The target is YhcF, a DNA-binding transcriptional regulator of the GntR family from Sphingobacterium, and the binder is a nanobody; each chain is numbered sequentially from its first residue as shown.

Target sequence, possibly one domain of the full protein: MLFTSDKPIYQQLVELIQIDILENKWPEGERVPSVRELAGNLEVNPGTVMRAYEQLQEEQILFNLRGRGLFVAEHAKAIILKSQQRYMIELEMPNFIKKMKQLDISIEEFIKQHNQS

Starting nanobody sequence: QVQLQESGGGLVQAGGSLRLSCAASGGISGINIMAWFRQAPGKAREFAAGIILIGDTTDYEDSVKGRFTISRDNAKNTMYLQMNSLKPEDTAVYYCAAERGSLWPKPYEPDAYDYWGKGTQVTVSS

Co-folded model of the target and the binder:
């Protein structure tokens, strides 16, 4: 969602960083911006960046090299994609299908229309 | 790809007001920086106003501060530019621009933005 503000800012930042990694703007194996650098560029609280980086480390997407900073994990893209696929399959798709059934929209007709466009 | 559609331009007398809209659609997930640029006849495209969506941080070019206000409607995926106290010098084509991710933003430079609308004409008569 482009213009949602119902998530904590740190979680919005986690999602933005994941996109940067998937698009090779933050290449695997390379150093990420420091907390101060990123906070300054985005004009967000450094504590927010710290929390986002902590979550990405917990997810093994980033790792710390003592004395050298934080780096993108070598297989970070695979981790991100698997996590996003799992979230879509386990949460978003069931909810979307539930709404389609409530509105009497055929899943088969939806797929047929989508493949034609 | 991200599609941006501007609207709300037109002819207005000096001292008047206009509100521009920029509706975003398509693959808009991850857009975090949006801006309005303007291009007067015979001049380069110049930053007018911008917003970093995470945290709602806005910035304005000096000549429009206090007169222009950027805002947004999250439900409609639409950014607005409220332009008050318009001057003939504000006459330009106004472009909406957008960019993805947690990049190192350079909001004042057109090269920072991959996605652009077609523009909407604003003409301020004296």
């Amino acid at each position: 969602m482009l213009f949602t503000s119902d998530k904590p800012i740190y979680q919005q930042l986690v999602e933005l960083i994941q996109i940067d990694i998937l698009e090779n703007k933050w290449p695997e194996g390379e150093r990420v911006p420091s907390v101060r650098e990123l906070a300054g560029n985005l004009e967000v609280n450094p504590g927010t960046v710290m929390r986002a980086y902590e979550q990405l480390q917990e997810e093994q997407i980033l790792f710390n090299l003592r004395g050298r900073g934080l780096f993108v994990a070598e297989h970070a893209k695979a981790i991100i994609l698997k996590s996003q696929q799992r979230y879509m399959i386990e949460l978003e798709m069931p909810n979307f299908i539930k709404k389609m059934k409530q509105l009497d929209i055929s899943i088969e007709e939806f797929i047929k229309q989508h493949n034609q466009s | 790809q991200v599609q941006l559609q501007e609207s709300g331009g037109g002819l207005v007398q000096a001292g008047g007001s206009l509100r521009l809209s920029c509706a975003a659609s398509g693959g808009i997930s991850g857009i975090n920086i949006m801006a309005w640029f303007r291009q007067a006849p015979g001049k380069a495209r110049e930053f007018a106003a911008g917003i970093i969506l995470i945290g709602d941080t806005t910035d304005y070019e000096d000549s429009v501060k206090g007169r222009f206000t950027i805002s947004r409607d999250n439900a409609k995926n639409t950014m607005y530019l409220q332009m008050n106290s318009l001057k003939p010098e504000d006459t330009a084509v106004y472009y909406c621009a957008a960019e993805r991710g947690s990049l190192w933003p350079k909001p004042y430079e057109p090269d920072a933005y991959d996605y652009w609308g077609k523009g909407t004409q604003v003409t301020v008569s004296s």

Every structure and every effect on binding described here was computed, and none was measured.

The first variant carried S102G, a replacement in CDR3, the third of the nanobody's three variable loops. Following S102G, the binder–target complex was predicted to show improved binding. In the starting design, the S102 side chain lay against the target's L16 and hydrogen-bonded to the target's D20, while the S102 backbone made a hydrogen bond of its own to D20. With glycine, both side-chain interactions disappeared and the backbone hydrogen bond remained. Nearby, the binder's R100 gained a contact with the target's I19. A likely reading is that the smaller residue let the loop settle more comfortably, and that this outweighed what the serine side chain had supplied. S102G was carried forward into the parent sequence.

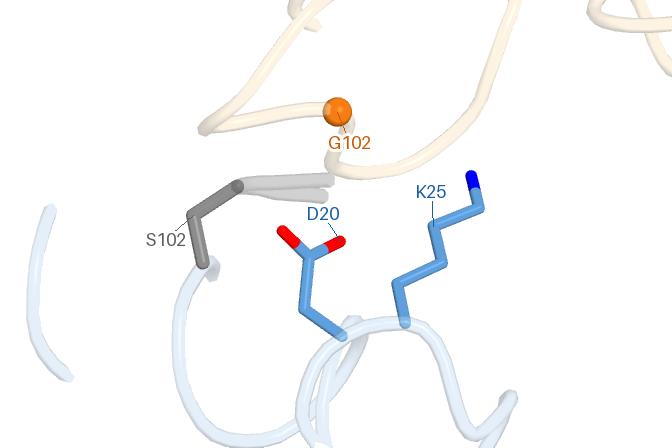
Close-up of S102G, with the old binder laid onto the new pose: the old side chain is gray, the new one orange, and the target residues D20 and K25 blue. Throughout, dashed lines are the polar contacts of just the one model drawn; the description keeps to bonds found in a majority of the models.

The next variant changed the neighboring CDR3 residue, with the replacement G101N. The grip of the G101N variant on the target was predicted to loosen severely. In the parent sequence, G101 made only slight contact with the target's L16, I19 and D20. The model gave no reliable placement for the variant, so the contacts of N101 cannot be described. Glycine has no side chain, and asparagine adds a polar one at a point where the loop already ran close to the target; the added bulk was probably hard to accommodate. The parent sequence kept G101.

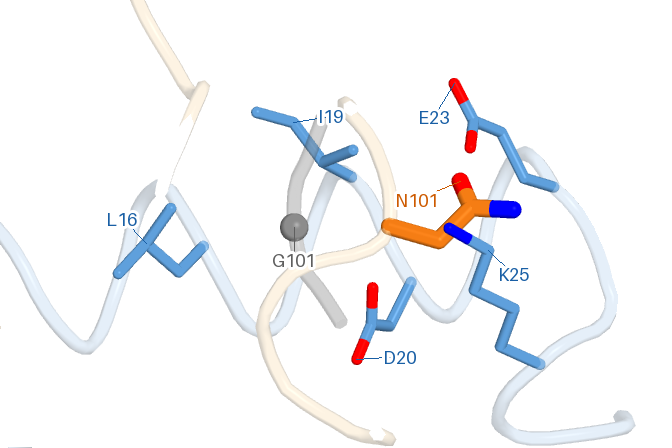
Close-up of G101N, with the variant laid onto the earlier design's pose and the target residues L16, I19, D20, E23 and K25 shown.

Three replacements were then made together: G30Y in CDR1, the first variable loop, and G102Y and L103R in CDR3. The thing to know about the combination of G30Y, G102Y and L103R is that it was predicted to weaken the interaction with the target drastically. In the parent sequence, G30 only grazed the target's L16 and I19, and G102 supplied its backbone hydrogen bond to D20. L103 did much more: its side chain lay among the target's L13, L16, I17, W26 and L42, and its backbone hydrogen-bonded to D20 and N41. No trustworthy pose was obtained for the variant. Putting a charged arginine among those largely hydrophobic residues looks unfavorable, but this variant could not show how much each replacement contributed. None of the three was kept.

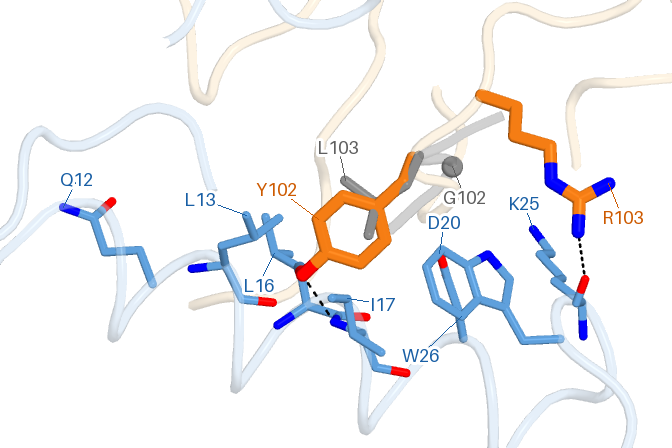
Close-up of G102Y and L103R, with the target residues Q12, L13, L16, I17, D20, K25 and W26 shown.

L103 was next changed alone, to glycine. Following L103G, the binder–target complex was predicted to show strongly impaired binding. The parent's leucine side chain filled a hydrophobic site formed by the target's L13, L16, I17, W26 and L42, and its backbone hydrogen-bonded to D20 and N41. Glycine still has a backbone, but it has nothing to place in that site. The model offered no dependable pose, so whether the backbone hydrogen bonds survived is unknown. Loss of the hydrophobic side chain is the simplest explanation, and here no other replacement was present to confuse the matter. The parent sequence retained L103.

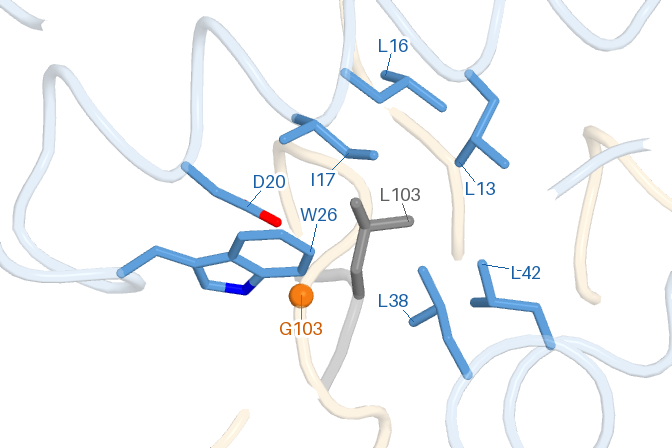
Close-up of L103G, with the target residues L13, L16, I17, D20, W26, L38 and L42 shown.

The following variant returned to position 101 in CDR3, this time with G101R. The grip of the G101R variant on the target was predicted to loosen severely. As before, the parent's G101 touched the target's L16, I19 and D20 only lightly, and the variant could not be placed with any confidence. Arginine is long and positively charged, whereas the asparagine tried earlier was shorter and neutral, yet both fared very poorly. What they share is a sizeable side chain where glycine has none, so bulk is a more economical explanation than charge. G101 stayed in the parent sequence.

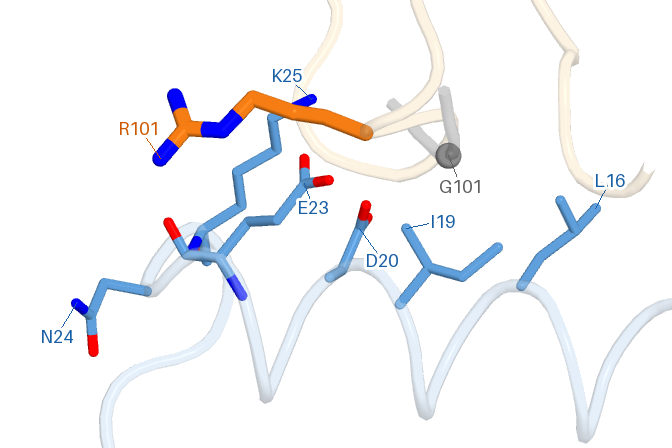
Close-up of G101R, with the variant laid onto the earlier design's pose and the target residues L16, I19, D20, E23, N24 and K25 shown.

Another variant combined D56S and T57P, both in CDR2, the second variable loop, with W104F in CDR3. The thing to know about the combination of D56S, T57P and W104F is that it was predicted to strengthen the interaction with the target. Neither D56 nor its serine replacement made a steady contact with the target. At position 57, threonine had rested against the target's E43, and proline reached both E43 and L42. At position 104, phenylalanine took over the tryptophan's contacts with P33, E37, L38 and N41, so a smaller aromatic ring served the same surface. The added contact with L42 may have helped, but the three replacements were never separated and none can be given the credit. All three entered the parent sequence.

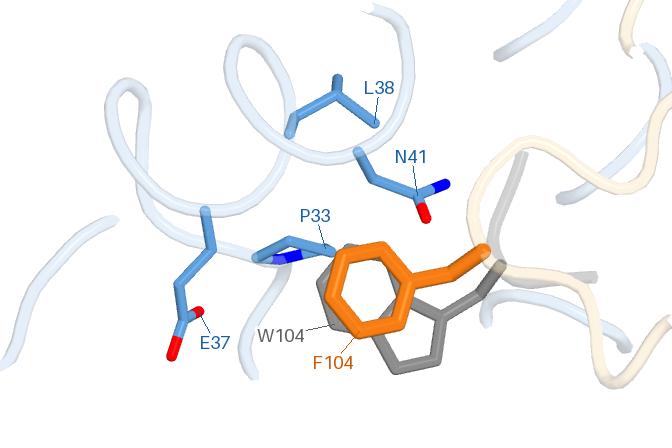
Close-up of W104F, with the target residues P33, E37, L38 and N41 shown.

G30Y, already seen in company, was now tried alone in CDR1. Following G30Y, the binder–target complex was predicted to show essentially unchanged binding. The parent's G30 had made only slight contact with the target's L16 and I19. The new tyrosine lay against E15 and I19, a more substantial contact. Elsewhere, the binder's E99 no longer sat close to the target's E23, which relieved a proximity between two negative charges. Both changes look favorable on paper, and the contacts do not explain why no gain was computed. The replacement was not carried forward, so the parent sequence kept G30.

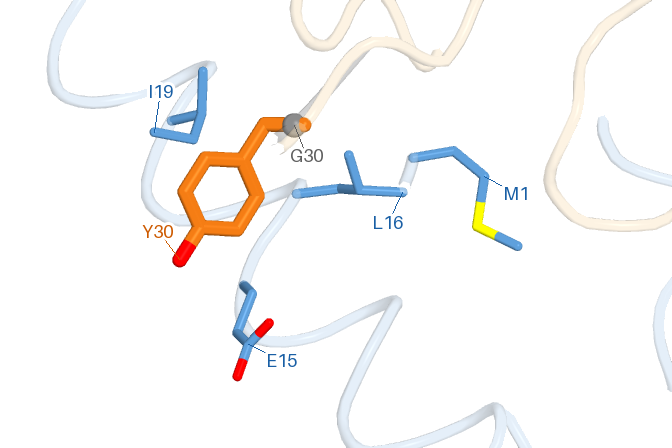
Close-up of G30Y, with the target residues M1, E15, L16 and I19 shown.

The next variant carried R100L in CDR3. The grip of the R100L variant on the target was predicted neither to tighten nor to loosen appreciably. In the parent sequence, R100 lay against the target's I19, formed a salt bridge with E23, and made a backbone hydrogen bond to K25. Leucine kept the contact with I19 and the backbone hydrogen bond, and it rested against E23 without being able to form a salt bridge. The closeness of the binder's E99 to E23 was again lost. The retained contacts may have compensated for the missing salt bridge, which suggests that the arginine's charge was not essential here. R100 remained in the parent sequence.

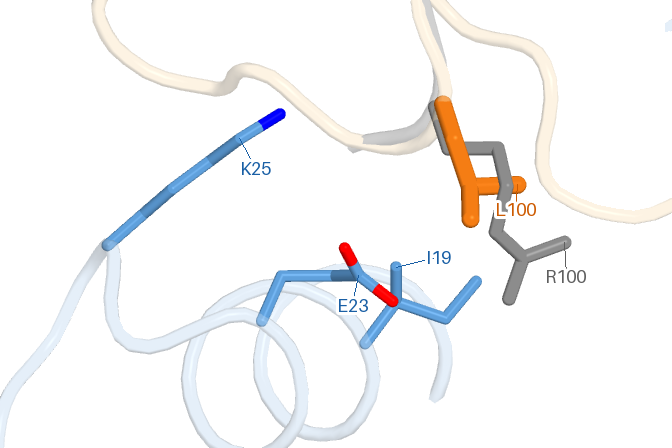
Close-up of R100L, with the target residues I19, E23 and K25 shown.

P105V came next, also in CDR3. The thing to know about P105V is that it was predicted to strengthen the interaction with the target. The parent's P105 had only brushed the target's N41, and V105 only brushed K25. One marginal contact was therefore exchanged for another, and the contacts do not account for the improvement. Valine lacks proline's ring, which ties the side chain back to the backbone, so a small adjustment of the loop is possible, but that remains a guess. P105V was carried forward into the parent sequence.

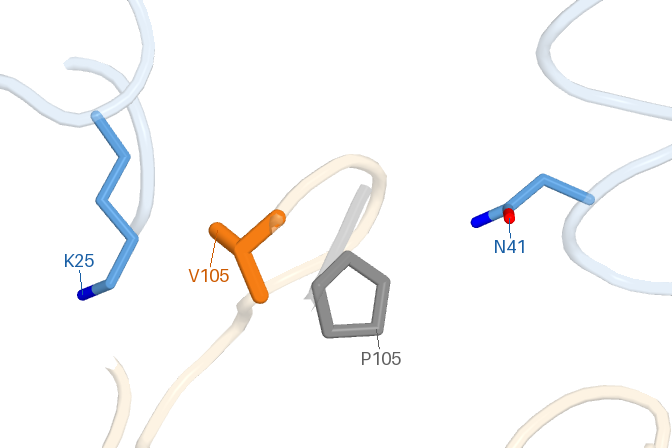
Close-up of P105V, with the target residues K25 and N41 shown.

Position 30 in CDR1 was then revisited with G30V. Following G30V, the binder–target complex was predicted to show strongly impaired binding. Where G30 had barely reached the target's L16 and I19, V30 lay firmly against both, a hydrophobic side chain on hydrophobic neighbors. At the same time the binder's R100 lost its contact with the side of E23. Judged by its local contacts, the valine should have been welcome, and nothing in them explains so large a loss. The case shows that added contact at one residue need not mean stronger predicted binding overall. The parent sequence kept G30.

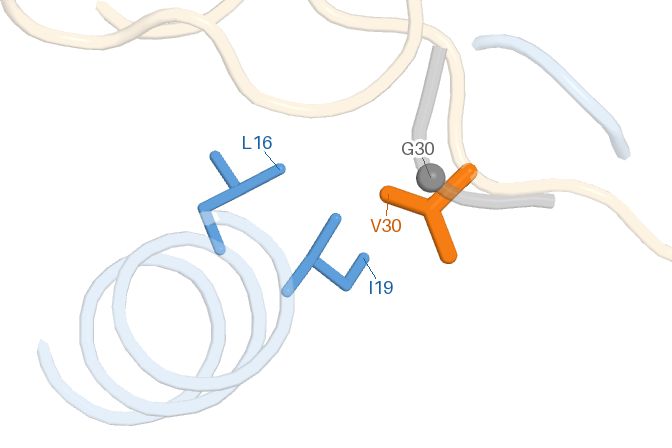
Close-up of G30V, with the target residues L16 and I19 shown.

The adjacent CDR1 residue was changed next, with I31V. The grip of the I31V variant on the target was predicted neither to tighten nor to loosen appreciably. Isoleucine and valine each made the same slight contact with the target's L2. R100 again lost its contact with E23, as in the G30V variant, yet here binding held level, so that loss alone is a poor explanation for the earlier decline. The two side chains are both hydrophobic and differ little in size, which probably explains why the exchange mattered so little. I31 stayed in the parent sequence.

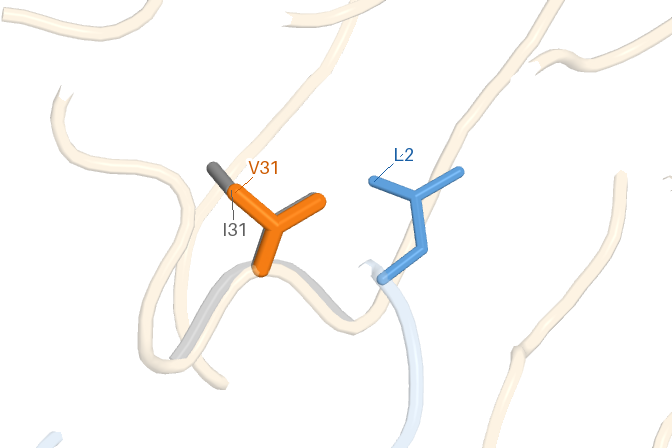
Close-up of I31V, with the target residue L2 shown.

The next variant carried G102E in CDR3, at the position first changed from serine to glycine. The thing to know about G102E is that it was predicted to weaken the interaction with the target drastically. The parent's G102 contributed a backbone hydrogen bond to the target's D20. No credible pose was found for the variant, so the fate of that bond is unknown. Glutamate is much larger than glycine and carries the same negative charge as D20. Crowding is the likelier common thread, since even the small serine had been less favorable than glycine. G102 was retained.

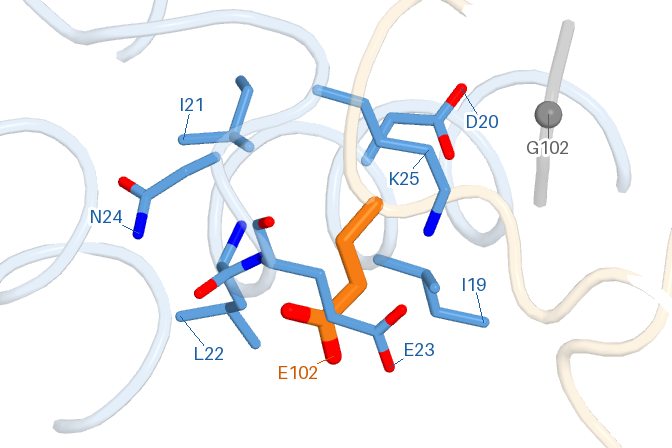
Close-up of G102E, with the variant laid onto the earlier design's pose and the target residues I19, D20, I21, L22, E23, N24 and K25 shown.

A further variant joined L53F and I54V in CDR2 to G101S in CDR3. Following L53F, I54V and G101S, the binder–target complex was predicted to show strongly impaired binding. L53 had touched the target's L2 and F3, and F53 kept only F3. I54 had reached I9, Q12, L13, L16 and L42, while the shorter V54 no longer reached I9 or Q12. S101, by contrast, gained contacts: it lay against L16 and I19, and its side chain hydrogen-bonded to D20 and to the backbone of L16. The binder's L103 also lost its contact with W26. The thinner hydrophobic contact may have cost more than the new polar interactions returned, though the three effects cannot be told apart. None of the replacements was kept.

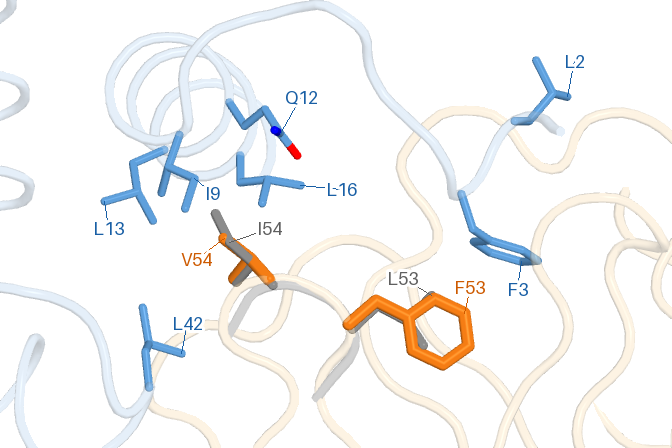
Close-up of L53F and I54V, with the target residues L2, F3, I9, Q12, L13, L16 and L42 shown.

Three outwardly modest replacements followed: I28F in CDR1, with E99D and L103I in CDR3. The grip of the I28F, E99D and L103I variant on the target was predicted to loosen severely. In the parent sequence, I28 rested against the target's L2. E99 formed a salt bridge with K25 despite lying near the like-charged E23, and L103 occupied its hydrophobic site. The model could not settle on a pose for the variant. Each replacement preserved the general character of the side chain but altered its size or shape, so fit may have been the difficulty. Which one mattered most cannot be said. The parent sequence was left as it was.

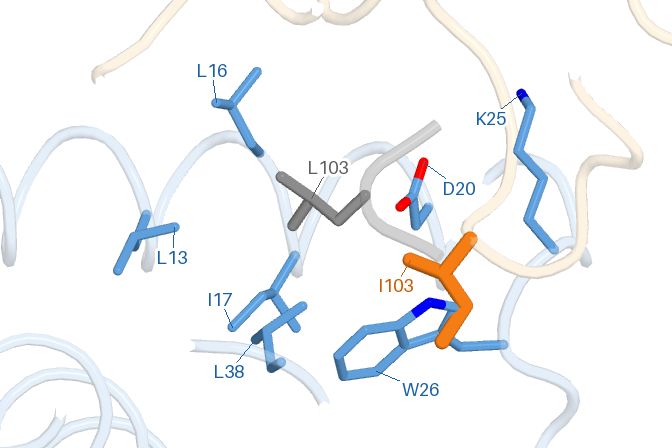
Close-up of L103I, with the variant laid onto the earlier design's pose and the target residues L13, L16, I17, D20, K25, W26 and L38 shown.

L103R, seen earlier only in combination, was next tested alone in CDR3. The thing to know about L103R is that it was predicted to weaken the interaction with the target drastically. The parent's leucine was surrounded by the target's L13, L16, I17, W26 and L42, and its backbone hydrogen-bonded to D20 and N41. No firm pose emerged for the arginine variant. A positive charge is poorly suited to such hydrophobic company, and this single replacement was enough to undo the predicted binding. Together with L103G, it indicates that the site needs a side chain, and a hydrophobic one. L103 was retained.

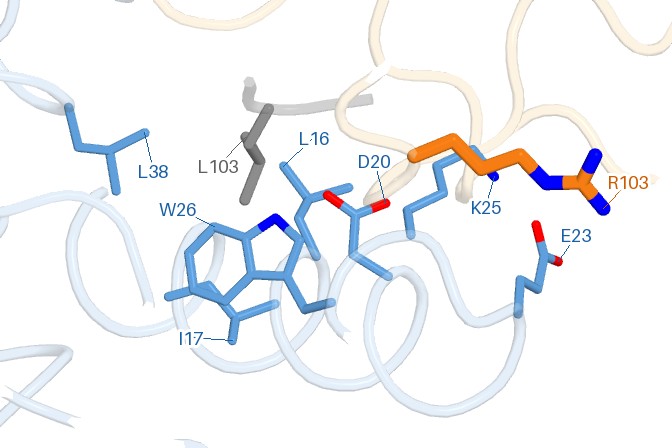
Close-up of L103R, with the variant laid onto the earlier design's pose and the target residues L16, I17, D20, E23, K25, W26 and L38 shown.

The CDR1 residue I31 was then replaced by proline. Following I31P, the binder–target complex was predicted to show strongly impaired binding. The parent's I31 had only a slight contact with the target's L2, so little direct contact was at stake, and the variant had no reliable pose to compare. Proline restricts the backbone in a way that valine does not, and valine had been tolerated here. A disturbed loop shape is therefore a reasonable inference. I31 remained in the parent sequence.

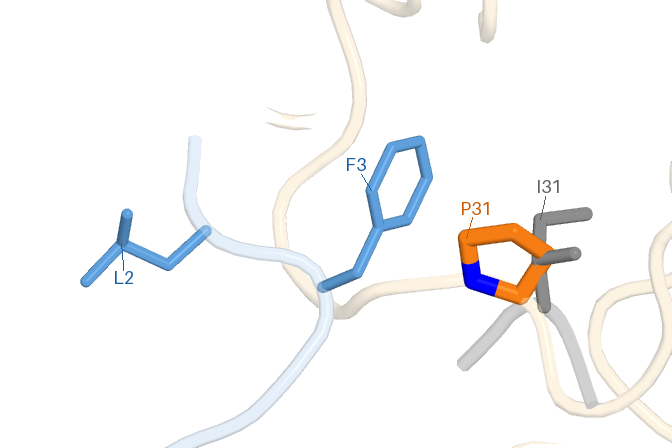
Close-up of I31P, with the target residues L2 and F3 shown.

The next variant combined N32V in CDR1, I54E in CDR2 and G102R in CDR3. The grip of the N32V, I54E and G102R variant on the target was predicted to loosen severely. In the parent sequence, N32 lay against the target's L16, I54 touched I9, Q12, L13, L16 and L42, and G102 made its backbone hydrogen bond to D20. The variant's pose was too uncertain to describe. Glutamate at position 54 would bring a negative charge to a mostly hydrophobic patch, which is a plausible source of trouble, but the combination does not isolate it. All three replacements were set aside.

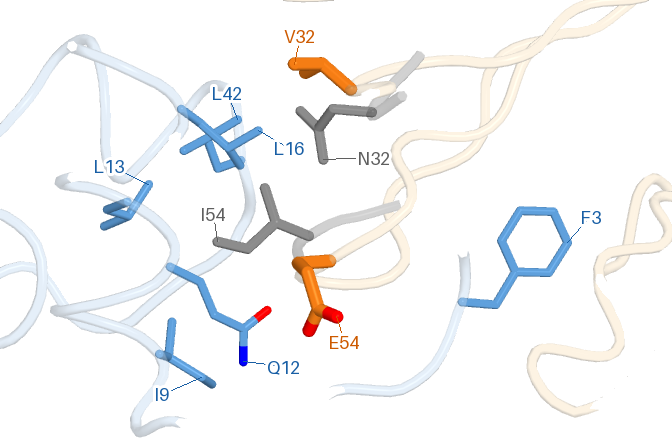
Close-up of N32V and I54E, with the variant laid onto the earlier design's pose and the target residues F3, I9, Q12, L13, L16 and L42 shown.

The last variant made three replacements in CDR3: R100P, G101R and F104R. The thing to know about the combination of R100P, G101R and F104R is that it was predicted to weaken the interaction with the target drastically. The parent's R100 touched I19, formed a salt bridge with E23 and made a backbone hydrogen bond to K25. G101 had its usual slight contacts, and F104 lay against P33, E37, L38 and N41. Again no dependable pose was found. G101R had already done great harm alone in an earlier parent sequence, so it may have sufficed here, and the effects of the other two remain unknown. The parent sequence stood unchanged.

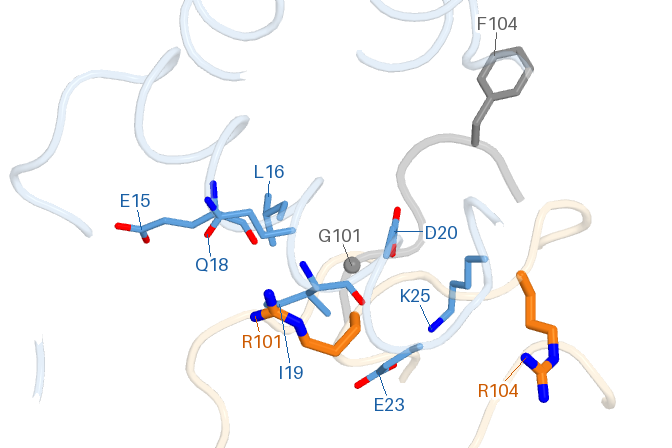
Close-up of G101R and F104R, with the variant laid onto the earlier design's pose and the target residues E15, L16, Q18, I19, D20, E23 and K25 shown.

The best design overall was therefore the one reached with P105V, which combined S102G, D56S, T57P, W104F and P105V. It was predicted to bind far better than the starting design, although its modelled interface carried only moderate confidence.

Final nanobody sequence: QVQLQESGGGLVQAGGSLRLSCAASGGISGINIMAWFRQAPGKAREFAAGIILIGSPTDYEDSVKGRFTISRDNAKNTMYLQMNSLKPEDTAVYYCAAERGGLFVKPYEPDAYDYWGKGTQVTVSS

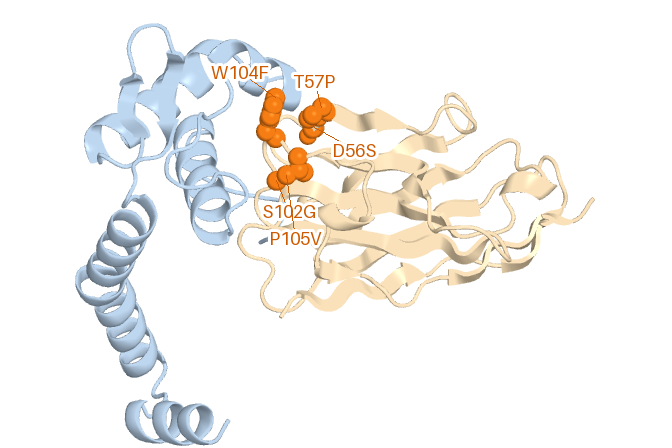
The whole final complex, with the target in pale blue, the binder in pale orange, and the side chains that differ from the start as orange spheres.

What this target appears to want, according to the predictions, is a hydrophobic anchor held by a closely fitted CDR3. Position 103 is the clearest case: leucine suits the site lined by L13, L16, I17, W26 and L42, while glycine and arginine each failed alone. Isoleucine was tried only in company and remains unresolved. Positions 101 and 102 favor glycine. Asparagine or arginine at 101, and glutamate at 102, were each strongly unfavorable, and serine at 102 was less favorable than glycine.

Around this core the predictions leave more room. Position 104 appears to suit an aromatic side chain against P33, E37, L38 and N41, though both phenylalanine and arginine were tested there only alongside other replacements. Position 100 accepted either arginine or leucine, so a salt bridge with E23 seems optional. Valine was favored over proline at 105, for reasons the contacts do not reveal. E99 pairs with K25 and is sensibly kept, but its importance was never isolated.

In CDR2, hydrophobic side chains at 52, 53 and 54 cover L2, F3, I9, L13, L16 and L42, and proline at 57 belonged to a favorable combination. Shortening or charging position 54 is best avoided, with the caution that both were tried only in combinations. In CDR1, I28 and M34 add hydrophobic contact with L2 and F3. Position 31 accepted isoleucine or valine but not proline, and position 30 is safest as glycine: tyrosine brought no gain and valine a large loss. In the framework, N74 and N77 hydrogen-bond through their side chains to the backbone of F3, and nothing tried here argues for changing them. Above all, the predictions favor keeping the fit around L103 intact over adding contacts elsewhere.